# Reading an antibody interface with a DUF4314 protein

The target is a DUF4314 domain-containing protein from an Actinomycetes bacterium.

Target sequence: MRDEALGNQESSPIPSKGDRIELLSPQTGVRIRGTVFYSDHIQILVKWDSGRSQSLKPAVDRYRIIE

Starting antibody Fv, with heavy chain (HC) and light chain (LC) each numbered sequentially: VH: QVQLVQSGAEVKKPGASVKVSCKASGYTSTDYLMNWVRQAPGQGLEWMGLIFPPDGVTNYAQKLQGRVTMTTDTSTSTAYMELRSLRSDDTAVYYCARLELPTLKAYWGQGTLVTVSS VL: DIQMTQSPSSLSASVGDRVTITCKASQNISDYLGWYQQKPGKAPKRLIYSASTLDSGVPSRFSGSGSGTEFTLTISNLQPEDFATYYCQQTLITPYTFGQGTKLEIK

A model of the two together, with the target as the first chain:
């Protein structure tokens, strides 16, 4: 069950502009939060609370929509 | 069909400010992201910052933080870039551009030469 | 900030040649890389986005490859109108830095 869940990776949800999202940085282990300011079916742009903007792809990046 | 048309060339003295305009003409979405890029004579391209019009989200290159302000007027489909406390090494052609939307066609303005000299 | 390093800084080639320009990122940028062509006195034009996807209207003799930290732009069957300066740009995280450029001269 645990191994099957790891093998079945899903695309992240496609957020709406203005949604808050959270990503667990795989490199630092720190949760980061930001606000989506652009979104389409291939790419989203998020402005992190820390100030930088980053591109994410729903198909490969793992994040969740929060409120 | 979309064109980005920039304001004309400017000559400024050190310490002054310049405000370059970039008007979208033709069909445009009200939700467009605008980048500003400059190019000093004989040099490469330097990203300056971006603005996303409805929300006013901005990001500026750190070296320009405090001297640059990017704004929009959605009623006229015009983006603005103001650079203050000008120095001679700010002499460049300034471009507005839509760069990071791979699902949309990229557009560049024609460029605005800003010359800063004594 | 992510640094983008292009090589070579310039090259000369003949019509009909195949040329390769490389771009290296200082950290992993996945496929968030664009290639631009700039002719003298003109604004840049996007050729390729997402490392390998040809922009609309761009001739198929242009191609891009790579992911992570190393990327290439290849121009096959070089034409006289291809003389220009070429730039890569990362679009993963701001500031969206450009490479320093590669000037391609046609013999």
């Amino acid at each position: 069950m645990r191994d099957e869940a790891l093998g079945n990776q899903e695309s992240s949800p496609i957020p709406s502009k203005g949604d808050r999202i959270e990503l667990l940085s795989p490199q630092t282990g720190v949760r980061i939060r930001g606000t989506v300011f652009y979104s389409d079916h291939i790419q989203i742009l998020v402005k992190w609370d820390s100030g930088r903007s980053q591109s994410l792809k729903p198909a490969v990046d793992r994040y969740r929509i929060i409120e | 069909q979309v064109q980005l048309v920039q304001s004309g060339a400017e000559v400024k003295k050190p310490g002054a400010s310049v405000k370059v305009s970039c008007k979208a003409s033709g069909y445009t979405s009200t939700d467009y992201l605008m980048n500003w890029v400059r190019q000093a004579p004989g040099q490469g391209l330097e990203w300056m910052g971006l603005i996303f019009p409805p929300d006013g989200v901005t990001n500026y290159a750190q070296k320009l933080q405090g001297r640059v302000t990017m704004t929009t007027d959605t009623s006229t489909s015009t983006a603005y870039m103001e650079l203050r406390s000008l120095r001679s090494d700010d002499t460049a052609v300034y471009y507005c551009a839509r760069l990071e939307l791979p699902t949309l066609k990229a557009y560049w303005g024609q460029g605005t030469l800003v010359t800063v000299s004594s | 900030d992510i640094q983008m390093t292009q090589s070579p800084s310039s090259l000369s080639a003949s019509v009909g040649d195949r040329v390769t320009i490389t771009c290296k990122a200082s950290q992993n940028i996945s496929d968030y890389l664009g290639w631009y062509q700039q002719k003298p006195g003109k604004a840049p034009k996007r050729l390729i986005y997402s490392a390998s996807t040809l922009d609309s209207g761009v001739p198929s003799r242009f191609s891009g490859s790579g992911s992570g930290t190393e990327f290439t732009l290849t121009i096959s069957n070089l034409q006289p109108e291809d003389f220009a300066t070429y730039y890569c740009q990362q679009t993963l995280i701001t500031p969206y830095t450009f490479g320093q450029g590669t000037k391609l001269e046609i013999k």

All structures and effects on binding described here are computed predictions, untested by experiment.

## The heavy-chain loops and the LC CDR3 backbone

The first variant is HC L33Y/N59Y. HC Leu33, in CDR1, rests against target Phe37 and Leu45, while HC Asn59, in CDR2, hydrogen-bonds to target Ser53 and the backbone of Gly51. The variant is predicted to bind less tightly than the starting design, which remains the incumbent. It has no reliable modeled pose, so we cannot read its contacts. The tyrosines may be too large for these sites, and either could be responsible.

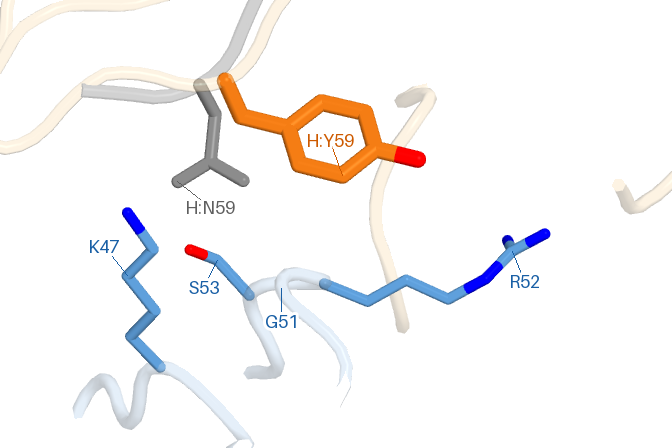
HC N59Y near target Lys47, Gly51, Arg52 and Ser53, with the old side chain gray, the new one orange and target residues blue. Dashes in these pictures mark polar contacts in a single prediction; the text counts only contacts that most of the models share.

HC E100Y/LC T94Y alters both CDR3 loops. The backbone of HC Glu100 hydrogen-bonds to target Gln43, and LC Thr94 bonds to target Arg52 and Ser53, largely through main-chain atoms. These mutations render the binder less sticky in the prediction. Its placement on the target is uncertain. Backbone bonds need a close approach, which a bulky ring could obstruct.

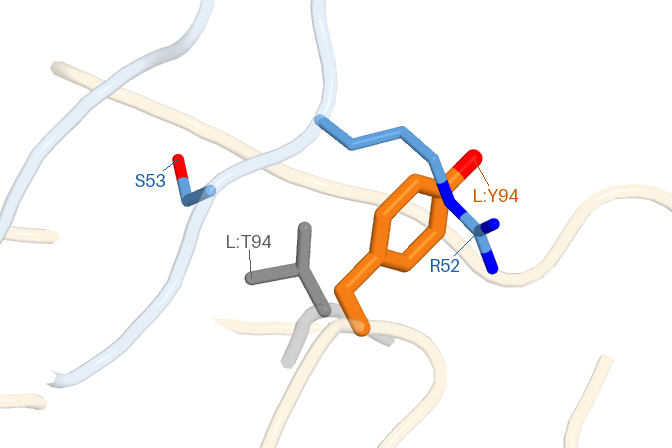
LC T94Y with target Arg52 and Ser53.

HC V57T/LC T94I replaces HC Val57, which lies against target Phe37 and Lys47, along with the LC threonine that bonds to target Arg52 and Ser53. Binding is expected to decrease relative to the incumbent, and no dependable pose emerges. Isoleucine keeps threonine's branching but lacks its hydroxyl, so a lost bond to the target backbone is a plausible cost, though the HC mutation could also contribute.

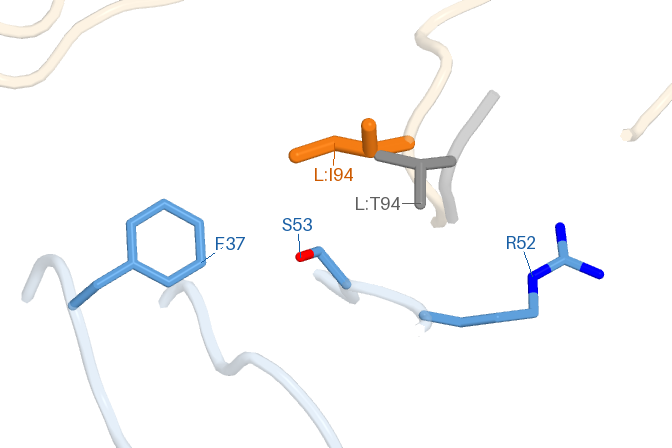
LC T94I with target Phe37, Arg52 and Ser53.

Consider LC D31Y/P95Q. LC Asp31, in CDR1, forms a salt bridge with target Lys57, and LC Pro95, in CDR3, only grazes target Arg52. The pair is predicted to hurt binding. The model leaves the new contacts unresolved, but tyrosine cannot supply the negative charge, and removing proline may loosen the loop beside LC Thr94.

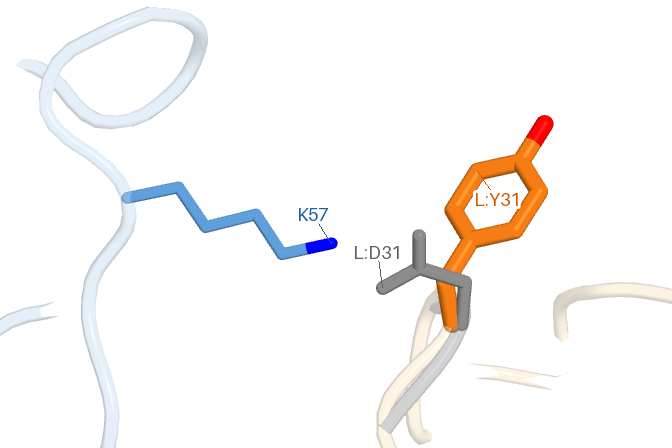
LC D31Y near target Lys57, with the variant superimposed on the incumbent's pose.

HC L101A/LC T94V shortens an HC CDR3 leucine that contacts target Tyr38 and removes the LC hydroxyl beside target Ser53. The combination weakens predicted binding, and its docking is too uncertain to interpret. Valine is about the size of threonine, so crowding is an unlikely explanation. Lost hydrogen bonding, lost hydrophobic contact or both would fit better.

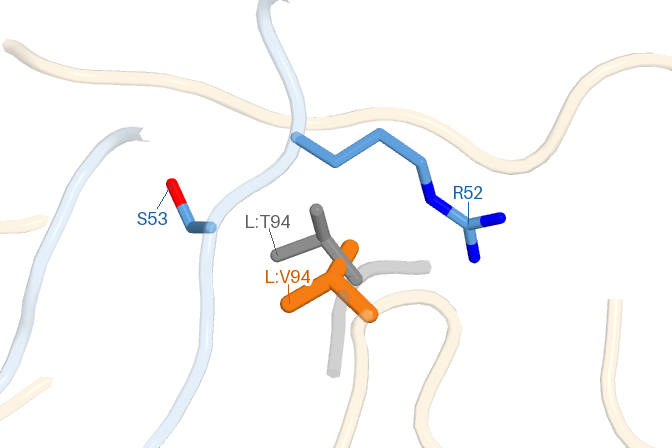
LC T94V beside target Arg52 and Ser53.

HC E100Y/LC P95H changes the glutamate whose backbone bonds to target Gln43 and the proline that brushes target Arg52. Of variant and incumbent, the better predicted binder is the incumbent. The variant settles into no trustworthy pose. Neither original side chain makes much direct contact, so the penalty may come from altered loop shape.

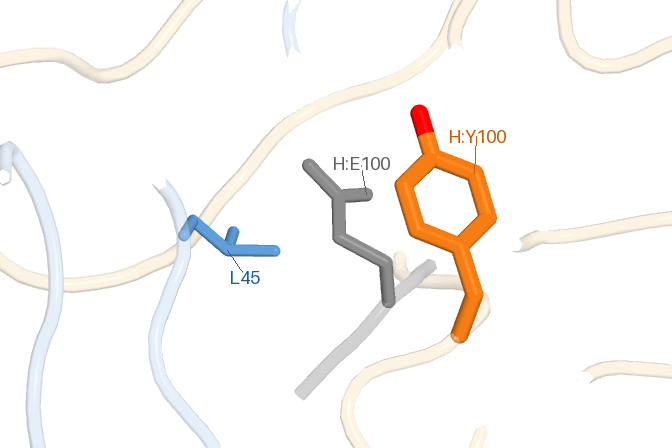
HC E100Y with target Leu45.

## HC CDR2, HC CDR3 and the surface around target Phe37

HC V57T/L104R revisits the valine against target Phe37 and Lys47 and changes HC Leu104, a CDR3 residue with no persistent target contact. This variant is predicted to bind far more tightly and becomes the incumbent, carrying both mutations forward. HC Thr57 still meets target Phe37, HC Arg104 lightly touches target Ile42 and Gln43, and HC Asp31 gains contact with target Tyr38.

These modest changes do not fully explain so large a gain. A long, positive side chain may suit the neighborhood of target Asp40 and Gln43. HC V57T also appeared in a losing variant, but with a different partner, so neither mutation can take sole credit.

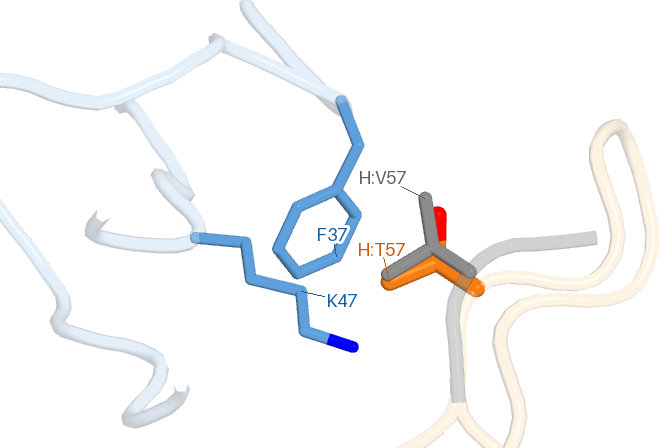
HC V57T with target Phe37 and Lys47.

HC F52I/T57L stays within CDR2, where HC Phe52 now lies against target Phe37 and Tyr38, and HC Thr57 against target Phe37. The mutations make the modeled binder far less sticky. HC Leu57 reaches target Phe37 and Lys47, but HC Ile52 has no lasting hold on the target. A shorter, branched side chain probably cannot cover the aromatic patch as the ring does.

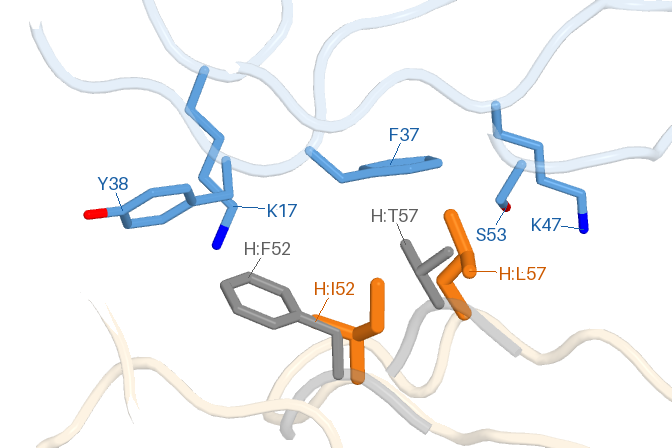
HC F52I/T57L with target Lys17, Phe37, Tyr38, Lys47 and Ser53.

HC F52S/LC D31W replaces that same ring on target Phe37 and Tyr38, together with the aspartate paired with target Lys57. Binding is expected to fall sharply. HC Ser52 touches target Phe37 and bonds to its backbone but misses Tyr38, while LC Trp31 leans on target Lys57 without pairing its charge.

Elsewhere, HC Leu33 gains contact with target Phe37, HC Leu101 meets target Leu45, and the HC Pro53 backbone bonds to target Lys17, while LC Leu92 loses target Gln54. The scattered additions apparently cannot make up for the missing ring and salt bridge.

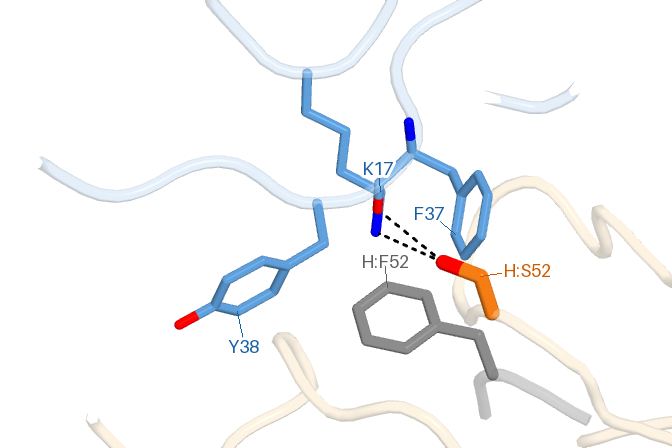
HC F52S with target Lys17, Phe37 and Tyr38.

Now take HC F52M/N59S, which changes the phenylalanine on the target's aromatic patch and the asparagine bonded to target Gly51 and Ser53. It hurts predicted binding badly. HC Met52 still reaches target Phe37 and Tyr38. HC Ser59 keeps the bond to target Ser53 but loses the one to Gly51, and LC Leu92 again parts from target Gln54. Serine is probably too short to span the site, and flexible methionine may be a poor substitute for a flat ring even when it touches the same neighbors.

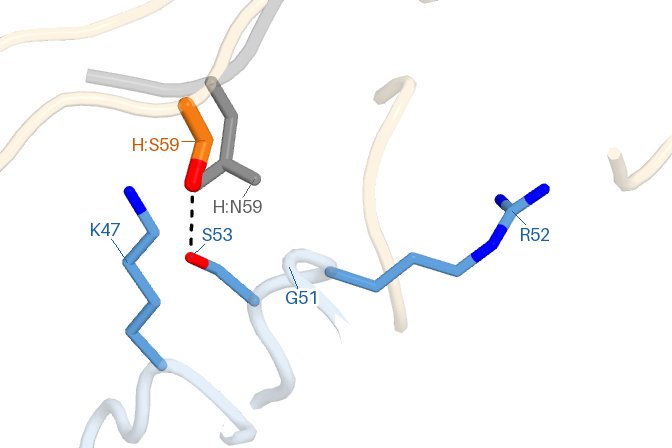
HC N59S with target Lys47, Gly51, Arg52 and Ser53.

HC D55S/A106E works at the periphery. HC Asp55, in CDR2, just skims target Phe37, and HC Ala106, in CDR3, makes no consistent contact. The pair strengthens predicted binding, and both mutations pass into the new incumbent. HC Ser55 still only skims target Phe37 and HC Glu106 remains unengaged, so their contacts do not explain the gain. Removing a charge beside a hydrophobic patch might help, as might an indirect effect on CDR3 shape.

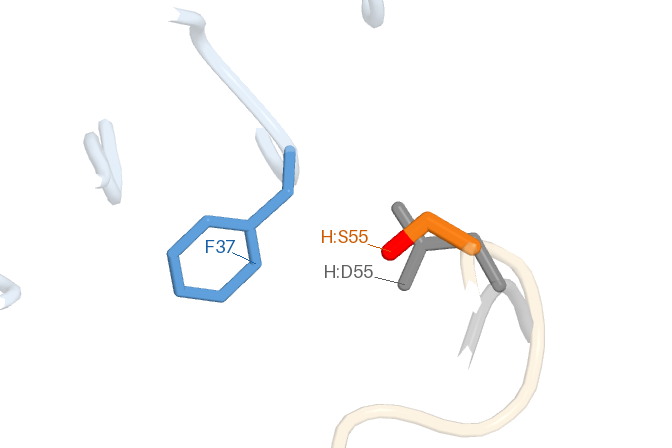
HC D55S beside target Phe37.

## The CDR1 salt bridges and neighboring CDR3 contacts

In HC D31Y/P102F, the outgoing HC Asp31 forms a salt bridge with target Lys17 and touches Tyr38, while HC Pro102 sits against target Asp40. The variant is computed to bind less tightly than the incumbent. Both new rings contact target Tyr38 and HC Leu101 picks up target Leu45, but the salt bridge disappears, as does a hydrogen bond the incumbent makes from HC Arg104 to target Gln43. The added nonpolar contact seems not to repay those polar losses.

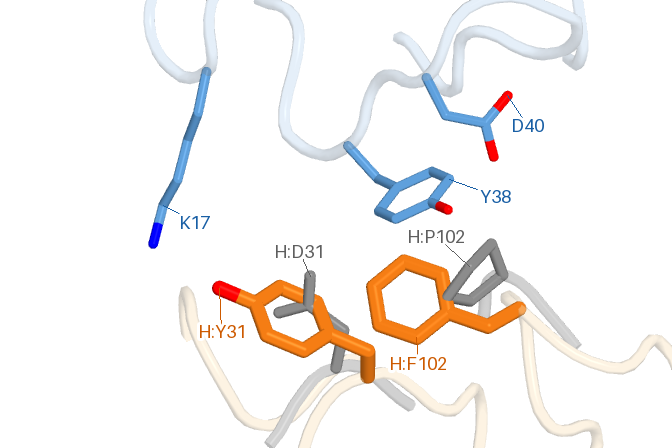
HC D31Y/P102F with target Lys17, Tyr38 and Asp40.

HC L101V/LC T94W trims the leucine on target Tyr38 and enlarges the threonine held against target Arg52 and Ser53. In the prediction, this leaves the binder far less sticky. No credible pose is available, but tryptophan could well block the close approach of the backbones. Every replacement of LC Thr94 so far has come in a losing variant, although always alongside another mutation.

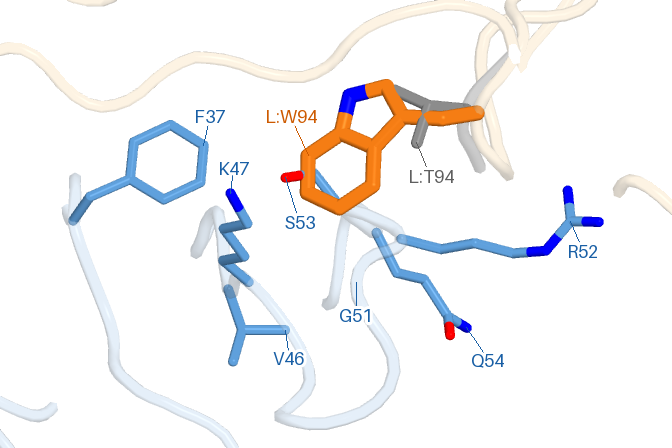
LC T94W near target Phe37, Lys47, Arg52 and Ser53, with the variant superimposed on the incumbent's pose.

HC D31F/LC I93T replaces the aspartate that meets target Lys17 and Tyr38, plus an LC CDR3 isoleucine lying along target Arg52 and Gln54. Binding is expected to drop steeply. HC Phe31 retains contact with target Tyr38 but has no salt bridge. LC Thr93 keeps target Gln54 and bonds to the Ser53 backbone, yet no longer covers Arg52. Losing the charge pair probably matters, and isoleucine may be better suited to the aliphatic stem of the target arginine.

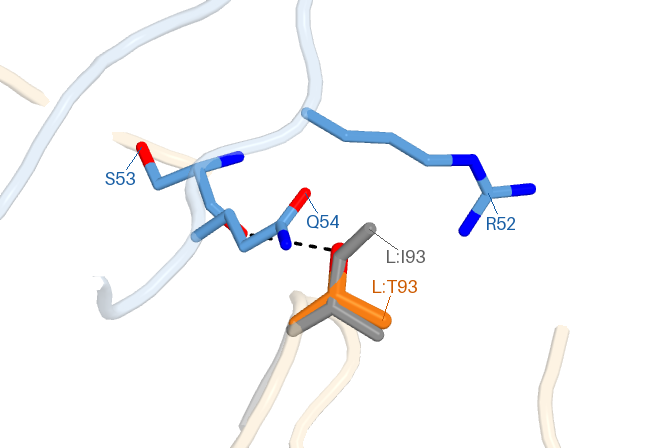
LC I93T with target Arg52, Ser53 and Gln54.

Next is HC L33V/LC D31E, which shortens the leucine on target Leu45 and lengthens the acid paired with target Lys57. It is predicted to hurt binding. HC Val33 and LC Glu31 each keep only a glancing contact with the former partner, and the salt bridge is gone. Both mutations preserve chemical character, which suggests that reach and geometry matter at one or both sites.

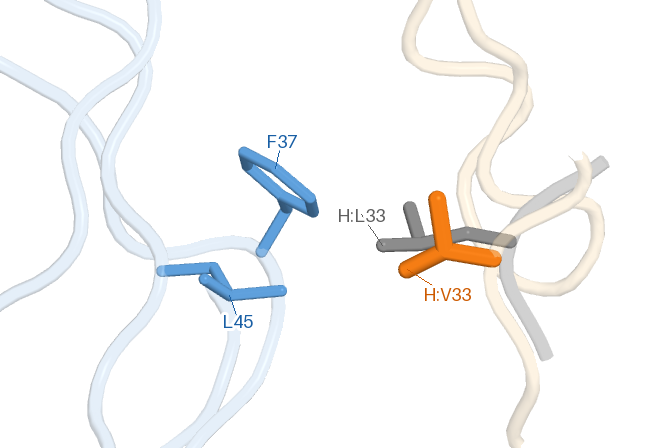
HC L33V with target Phe37 and Leu45.

## HC CDR2 and the target strand at Gly51

HC F52M/N59Y changes the ring on target Phe37 and Tyr38 and the amide bonded to target Gly51 and Ser53. It greatly weakens predicted binding. HC Met52 keeps its aromatic neighbors, while HC Tyr59 lies against target Gly51 and Arg52 without the original hydrogen bonds. This strand probably favors a compact polar partner, though HC F52M is shared with the HC N59S variant and could account for much of both losses.

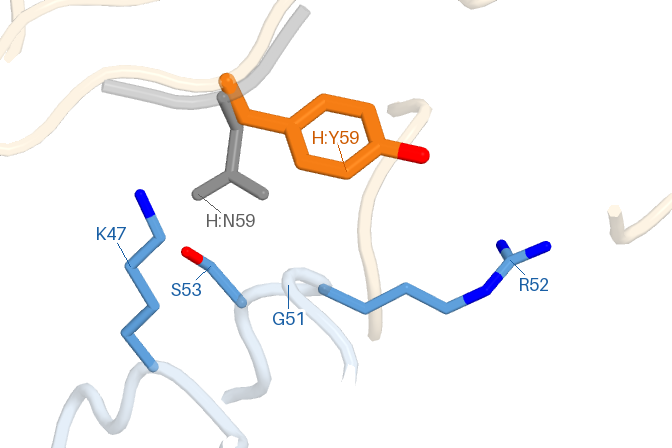
HC N59Y with target Lys47, Gly51, Arg52 and Ser53.

## The interface as a whole

The best design overall is HC D55S/V57T/L104R/A106E with the LC unchanged, and it is predicted to bind far better than the start.

Final sequence: VH: QVQLVQSGAEVKKPGASVKVSCKASGYTSTDYLMNWVRQAPGQGLEWMGLIFPPSGTTNYAQKLQGRVTMTTDTSTSTAYMELRSLRSDDTAVYYCARLELPTRKEYWGQGTLVTVSS VL: DIQMTQSPSSLSASVGDRVTITCKASQNISDYLGWYQQKPGKAPKRLIYSASTLDSGVPSRFSGSGSGTEFTLTISNLQPEDFATYYCQQTLITPYTFGQGTKLEIK

Its interface is modeled with confidence. Here HC Arg104 forms a salt bridge with target Asp40, lies along Ile42 and Gln43, and hydrogen-bonds to Gln43, while HC Thr57 contacts target Phe37 and Lys47.

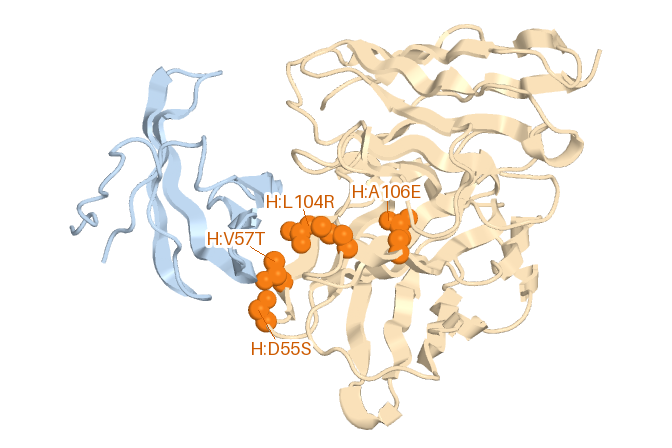
The final complex, with the target pale blue, the binder pale orange and side chains that differ from the start as orange spheres.

The predictions favor a binder that covers target Phe37, Tyr38 and Leu45 with well-fitted hydrophobic groups: phenylalanine at HC 52 and leucines at HC 33 and 101. Along the target strand from Gly51 to Ser55, they favor close backbone pairing with LC Leu92 and Thr94, supported by that threonine's hydroxyl, a nonpolar LC Ile93 and the amide of HC Asn59. Around these sit complementary charges, with aspartates at HC 31 and LC 31 facing target Lys17 and Lys57, and arginine at HC 104 facing target Asp40. Small, neutral polar residues are accommodated at HC 55 and 57.

Because all mutations came in pairs, these individual preferences are inferences. Taken together, the predictions argue against trading salt bridges or hydrogen bonds for aromatic bulk, shortening the hydrophobic contacts, or disturbing LC CDR3 where it meets the target backbone.